Interviewer: What is the target, and where is the site?

Designer: It is a co-chaperone DjlA N-terminal domain-containing protein from a Rhodobiaceae bacterium, possibly just one domain. A nanobody is modelled against a mostly helical patch with adjoining loops. All structures and outcomes here come from computation, not measurement.

Interviewer: The target sequence is: MTLLNPIDAFIYSMTLSAAIDGEISDKKMNHIYYLIESLPIFQSYENKNADTSINTCIELLRADNNPEDLIALIDKSLNRNSKRIAYTLSVEIMMVDQNFTNEKLRLLEIFENIFQIHSLETTAIKHSVKIKYSDLESEIGEI

The starting nanobody, numbered sequentially rather than by an antibody scheme, is: EVQLVESGGGVVQPGGSLRLSCVASRITVRNNGMAWYRQTPGNQRDWLATIASDGSTLYADSVKGRFTVSRDNAKNTVYLQMNSLRPEDTALYYCRDVMLDYWGQGTLVTVSS

A model of the two together, with the target as the first chain:
């Protein structure tokens, strides 16, 4: 079994999160590429094979149809701080379309359990990302 | 028209080894992920191993360290090398083109003393 380098592990985390509801929408795919192009953690990424890593992740998921095996591979491939990075990327991809599903919530629970990130940190990350993608109408309040 | 044909099954003693082959026709095994599964009577097919189009591999915990998936693109063939076989590995073994969802008819492996 070959462990992932950290960059591929981050791409797998985003891809798995994007694919949880079925096919990856153009919006989610474009956001994955936006994060790769804009975040400091990807600045040294010399290989422009994000498509290869994304496609491989999809093939592995479709064969096994069990996201826990891929998340375990990611977990074994990353140190403690990098797991926080992977989790944050996953939350961002899940929230970009503002469509919260039980499948997304269950996937986040699997990440949390396998990565063993402290619940205070996971709560803070989810809350921050939820605010980032909030709708101005939803912040106006209720009647 | 598309066929995946598994072979290499047979009867082997515990601790033995077998190499299964999956020969593809009218598809190219390099283009999509290829995977191995096994099935015992009355049960669902269990995933065992995958070789992705880029050559990456992933294994189920039950076979890690004992089984190895590989590919020979020139022969359009995927292999499953099975070492340290146990009686619980007795099953019908299938290969699959993951993206096109084609399955072979299977090859029987029996591990018994």
């Amino acid at each position: 079994m070959t462990l992932l380098n950290p960059i591929d592990a981050f791409i797998y985390s985003m891809t798995l999160s994007a694919a949880i509801d079925g096919e990856i929408s153009d919006k989610k795919m474009n956001h994955i590429y936006y994060l790769i192009e804009s975040l400091p953690i990807f600045q040294s990424y010399e290989n422009k094979n994000a498509d290869t890593s994304i496609n491989t992740c999809i093939e592995l998921l479709r064969a096994d149809n069990n996201p826990e095996d891929l998340i375990a591979l990611i977990d074994k491939s990353l140190n403690r701080n990098s797991k926080r990075i992977a989790y944050t990327l996953s939350v961002e991809i899940m929230m970009v379309d503002q469509n919260f599903t039980n499948e997304k919530l269950r996937l986040l629970e699997i990440f949390e359990n396998i990565f063993q990130i402290h619940s205070l940190e996971t709560t803070a990350i989810k809350h921050s990302v939820k605010i980032k993608y909030s709708d101005l109408e939803s912040e106006i309040g209720e009647i | 028209e598309v066929q995946l044909v598994e072979s290499g099954g047979g009867v082997v003693q515990p601790g033995g080894s077998l190499r299964l082959s999956c020969v593809a026709s009218r598809i190219t095994v390099r283009n999509n992920g290829m995977a191995w599964y096994r099935q015992t009577p009355g049960n669902q097919r269990d995933w065992l191993a995958t070789i992705a189009s880029d050559g990456s591999t992933l294994y189920a915990d039950s076979v890690k360290g004992r089984f190895t998936v590989s590919r020979d693109n020139a022969k359009n063939t995927v292999y499953l090398q099975m070492n340290s076989l146990r009686p619980e590995d007795t099953a019908l073994y299938y290969c699959r083109d993951v993206m096109l969802d084609y399955w072979g008819q299977g090859t029987l492996v029996t591990v018994s003393s």

What does histidine in place of the binder's Gly33 do?

Designer: Gly33, in CDR1, only grazes target Glu59. The mutant is far less likely to bind, by the model. It has no reliable pose, perhaps because a ring needs more room than this spot offers.

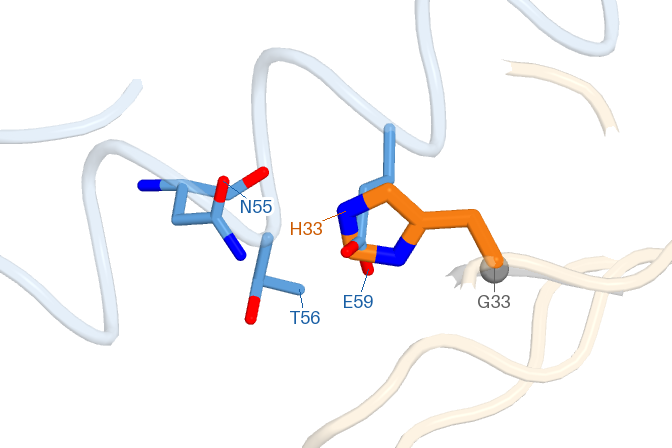
Histidine (orange) in place of Gly33 (gray), overlaid on the earlier pose, with target Asn55, Thr56 and Glu59 (blue). In every panel, a dashed line is a polar contact in that particular model; the text follows the consensus of the predictions, so the two can differ.

Interviewer: And isoleucine in place of Leu58?

Designer: Leu58, in CDR2, rests against target Leu60. Predicted affinity falls sharply, and the model cannot place the binder confidently. Both side chains are hydrophobic, so branching nearer the backbone may be the problem.

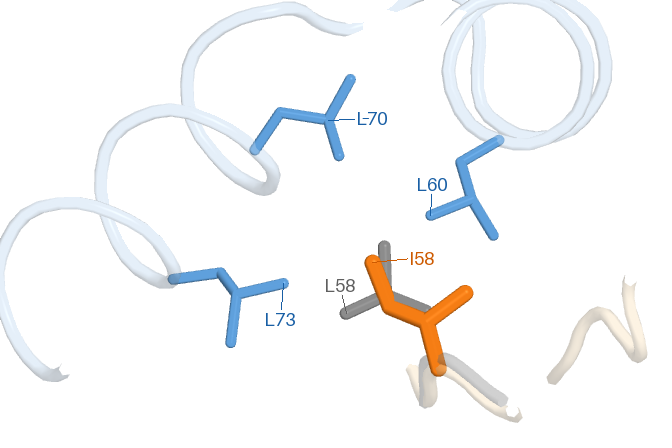
Isoleucine in place of Leu58, overlaid on the earlier pose, with target Leu60, Leu70 and Leu73.

Interviewer: What about asparagine in place of Ala52?

Designer: Ala52, also in CDR2, touches target Thr56. The calculation strongly disfavors the substitution. No dependable pose emerges; a larger, polar group may crowd the helix.

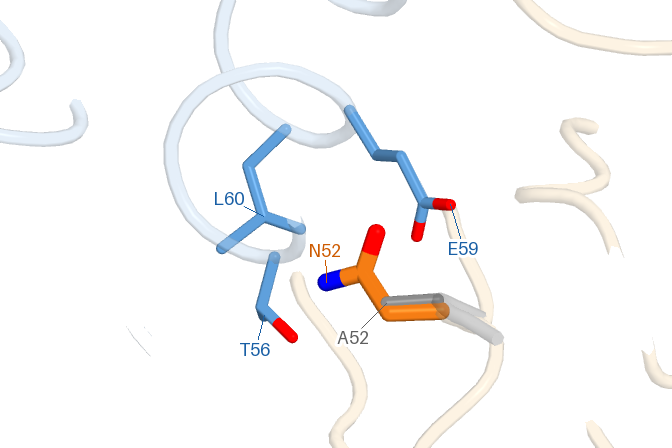
Asparagine in place of Ala52, overlaid on the earlier pose, with target Thr56, Glu59 and Leu60.

Interviewer: Aspartate in place of Thr28?

Designer: Thr28, in CDR1, has no lasting contact with the target. The predicted effect is positive, making this the best design so far. Aspartate has none either. Binder Leu58 gains contact with target Leu70, but the contacts offer no clear explanation.

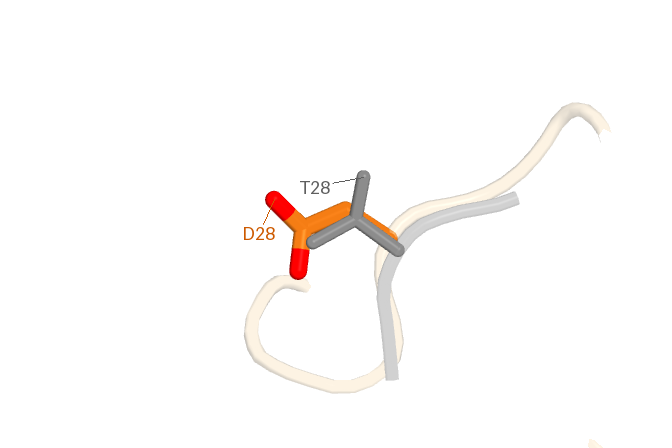
Aspartate in place of Thr28, with no target residue near enough to draw.

Interviewer: With Asp28 kept, how does arginine in place of Ser53 fare?

Designer: This CDR2 serine hydrogen-bonds to target Asn55 and Glu59, and its backbone also bonds to Glu59. The mutant is predicted to bind much more weakly. Its placement is uncertain, but losing short-range hydrogen bonds may outweigh any attraction to the glutamate.

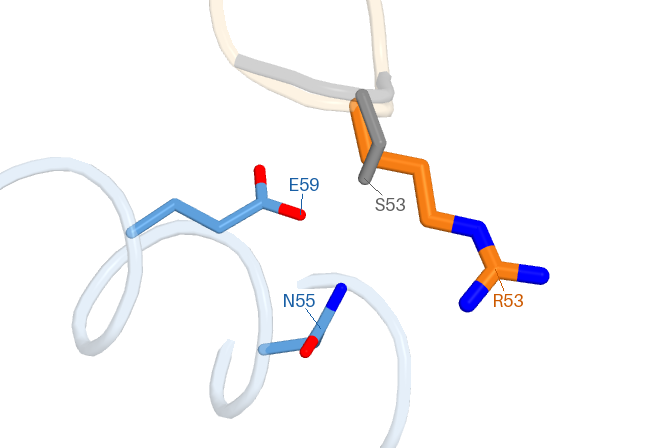
Arginine in place of Ser53, overlaid on the earlier pose, with target Asn55 and Glu59.

Interviewer: What does isoleucine in place of Leu58 do on this background?

Designer: Here Leu58 touches target Met1, Leu60 and Leu70. The predicted effect is strongly negative, again without a trustworthy pose. That suggests shape matters here as well as hydrophobicity.

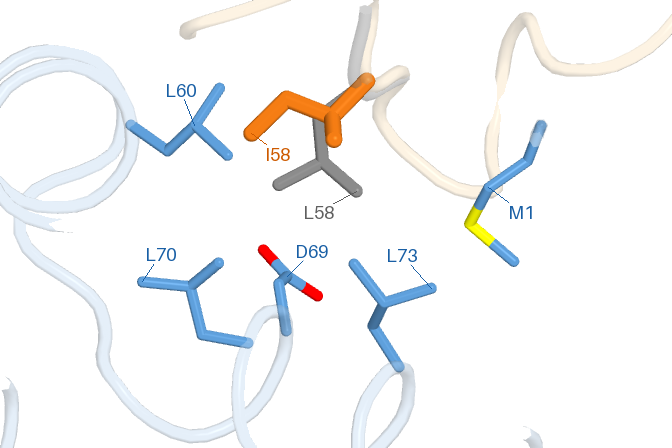
Isoleucine in place of Leu58, overlaid on the earlier pose, with target Met1, Leu60, Asp69, Leu70 and Leu73.

Interviewer: Methionine in place of Ala35, together with lysine in place of Asp54?

Designer: Ala35, in CDR1, brushes target Ala63. Asp54, in CDR2, lies against target Thr52 and Thr56, hydrogen-bonding to the latter. The pair is heavily disfavored by the calculation and cannot be placed reliably. Added bulk, reversed charge or both could be responsible.

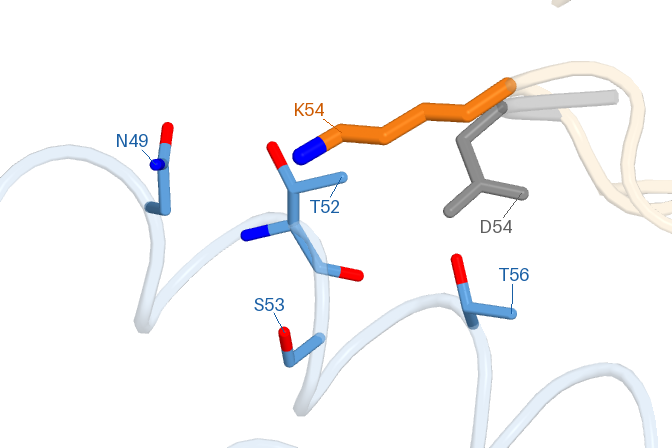
Lysine in place of Asp54, overlaid on the earlier pose, with target Asn49, Thr52, Ser53 and Thr56.

Interviewer: How about isoleucine in place of Val98?

Designer: Val98, in CDR3, sits against target Glu59, Arg62 and Ala63. Predicted affinity falls steeply. No convincing pose remains, hinting that even one extra carbon is hard to accommodate.

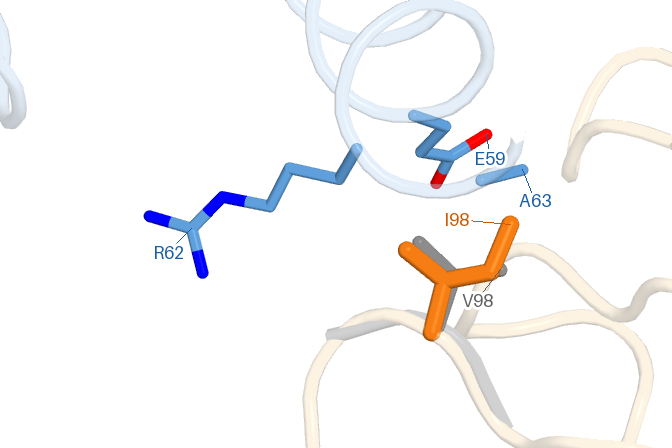
Isoleucine in place of Val98, overlaid on the earlier pose, with target Glu59, Arg62 and Ala63.

Interviewer: And proline in place of Val98?

Designer: The same contacts are at stake. By the model, this mutant is much less likely to bind. Its pose is unresolved; proline restricts the backbone and removes an amide hydrogen, which may distort CDR3.

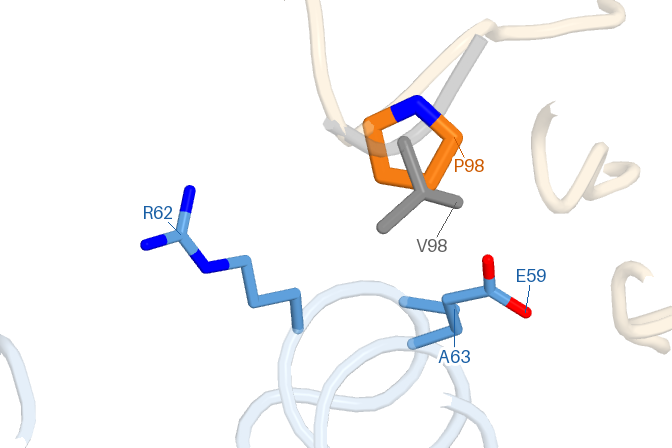
Proline in place of Val98, overlaid on the earlier pose, with target Glu59, Arg62 and Ala63.

Interviewer: What happens with lysine in place of the binder's Ser53?

Designer: That removes the hydroxyl bonding to target Asn55 and Glu59. The calculation strongly disfavors it and finds no reliable pose. As with arginine, a long, positive side chain seems a poor replacement for a compact hydrogen-bond donor.

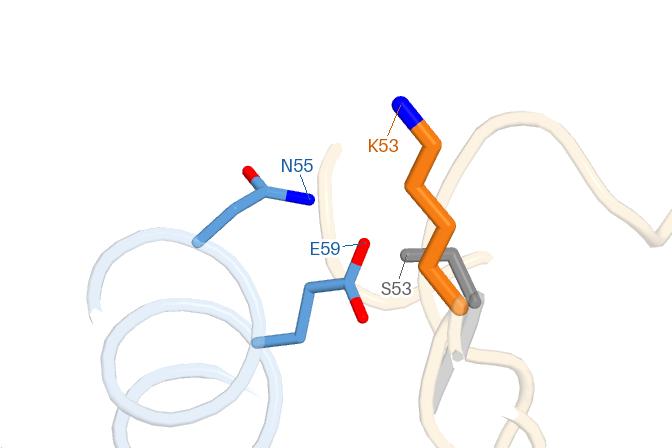
Lysine in place of Ser53, overlaid on the earlier pose, with target Asn55 and Glu59.

Interviewer: Aspartate in place of Met99?

Designer: Met99, in CDR3, lies along target Ile58, Glu59 and Arg62. Predicted affinity rises, and this becomes the best design so far. Asp99 forms a salt bridge with Arg62, which may outweigh touching the similarly charged Glu59. Elsewhere, binder Leu58 loses target Met1, and binder Asp61 comes near another acid, target Asp69.

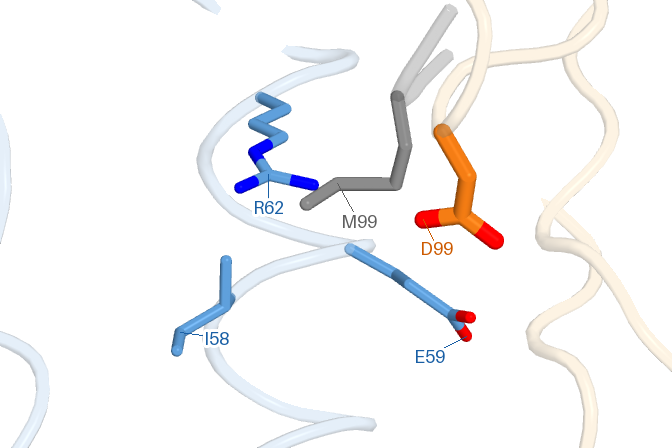
Aspartate in place of Met99, with target Ile58, Glu59 and Arg62.

Interviewer: What about valine in place of Ser56?

Designer: Ser56, in CDR2, only skims target Tyr12 and Thr56. The mutant is predicted to bind more tightly and is carried forward. Valine meets target Thr2, Leu4 and Thr56, plausibly burying more nonpolar surface. Binder Thr57 also gains hydrogen bonds to target Thr2, and binder Tyr59 reaches target Met1.

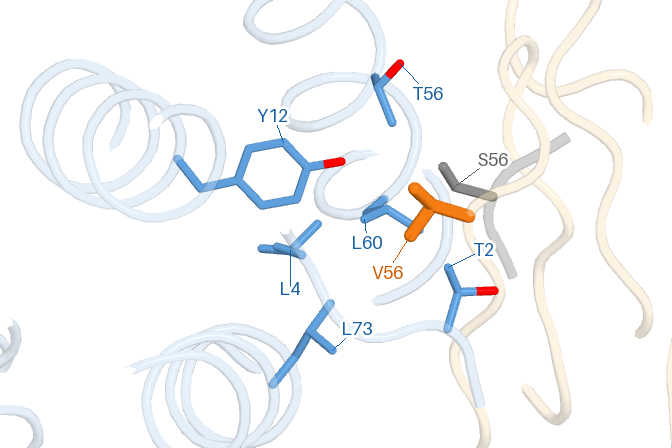
Valine in place of Ser56, with target Thr2, Leu4, Tyr12, Thr56, Leu60 and Leu73.

Interviewer: And leucine in place of both Gly33 and Asp99?

Designer: Gly33's backbone now hydrogen-bonds to target Glu59, while Asp99 touches that glutamate and pairs with target Arg62. The predicted effect is strongly negative, leaving no dependable pose. Crowding at position 33 would fit the histidine result, though this mutant cannot separate the substitutions.

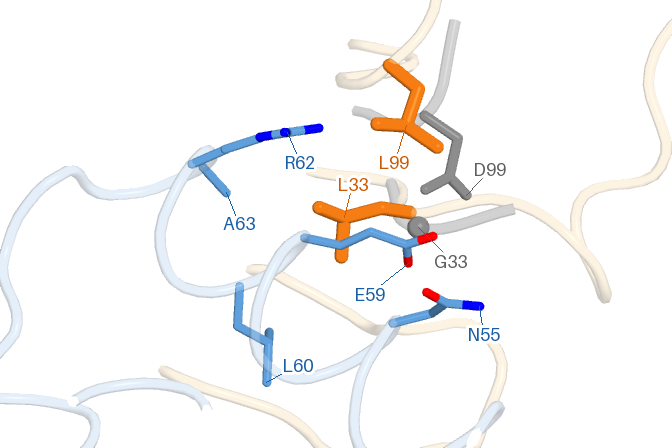
Leucine in place of both Gly33 and Asp99, with target Asn55, Glu59, Leu60, Arg62 and Ala63.

Interviewer: Threonine in place of Asp54, with leucine in place of Asp99?

Designer: Asp54 touches target Thr52 and bonds to Thr56; Asp99 sits by target Glu59 and pairs with Arg62. The calculation favors this mutant, now the best design so far. Thr54 keeps the packing and hydrogen bond with Thr56, and Leu99 rests on Glu59 and Arg62.

Binder Trp47 gains target Asp69, while binder Gly33, Ala52 and Val56 lose their respective links to target Glu59, Thr56 and Thr2. Shedding negative charge near an acidic surface may help, but neither substitution can be credited alone.

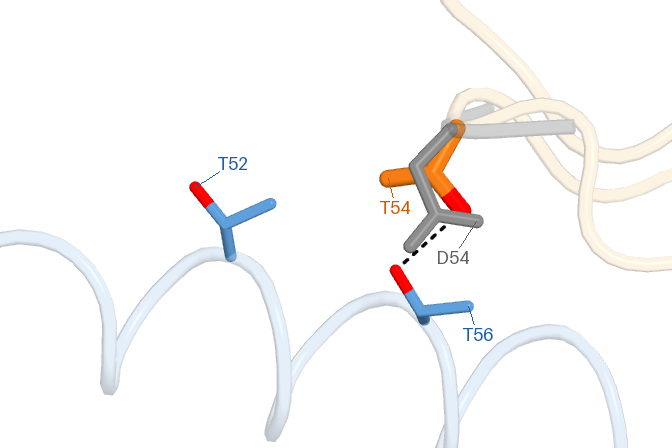
Threonine in place of Asp54, with target Thr52 and Thr56.

Interviewer: How does methionine in place of Val98 fare?

Designer: Valine still touches target Glu59, Arg62 and Ala63. Predicted affinity falls, so valine stays. Methionine keeps Arg62 and Ala63 but loses Glu59. Its flexibility may let it fit where isoleucine and proline struggle, though less snugly than valine.

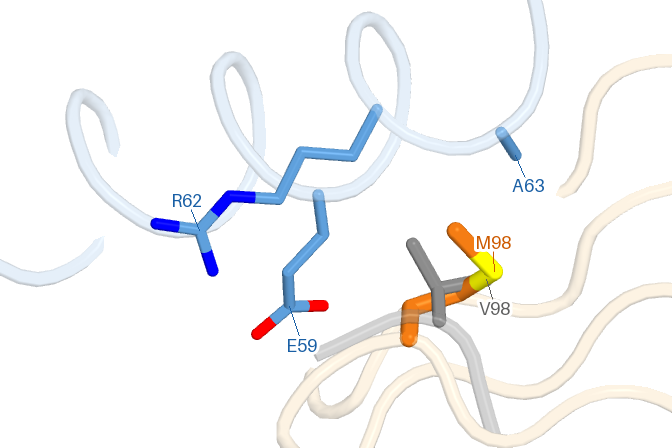
Methionine in place of Val98, with target Glu59, Arg62 and Ala63.

Interviewer: Which design is best overall?

Designer: The one carrying Asp28, Thr54, Val56 and Leu99. By the model, it is far more likely to bind than the start, and its interface is confidently predicted. Its sequence is: EVQLVESGGGVVQPGGSLRLSCVASRIDVRNNGMAWYRQTPGNQRDWLATIASTGVTLYADSVKGRFTVSRDNAKNTVYLQMNSLRPEDTALYYCRDVLLDYWGQGTLVTVSS

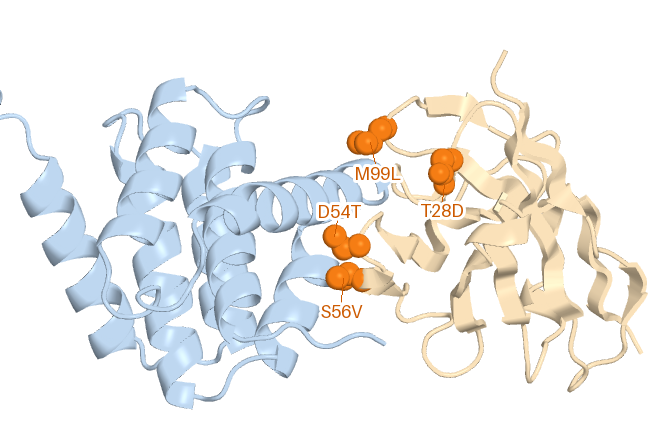
The final complex, with the target pale blue, the binder pale orange and side chains differing from the start as orange spheres.

Interviewer: So what does this target want from a binder?

Designer: The predictions favor compact hydrogen-bonding side chains in CDR2: Ser53 for target Glu59, Thr54 for target Thr56 and Thr57 for target Thr2. They favor nonpolar packing around these, with Val56 on target Thr56, Leu58 on target Asp69 and Leu73, and Val98 on target Glu59, Arg62 and Ala63. Position 99 is more permissive, meeting target Arg62 through either an aspartate's charge or a leucine's packing.

Binder Tyr37, Trp47 and Thr50 gather around target Ala63, and binder Arg96 bonds to the backbone of target Arg62, though no mutant tests them.

The predictions disfavor bulk at binder position 33, asparagine at 52, long positive side chains at 53, isoleucine at 58, and isoleucine, proline or methionine at 98. At these spots, close fit appears to matter more than general hydrophobicity or opposite charge.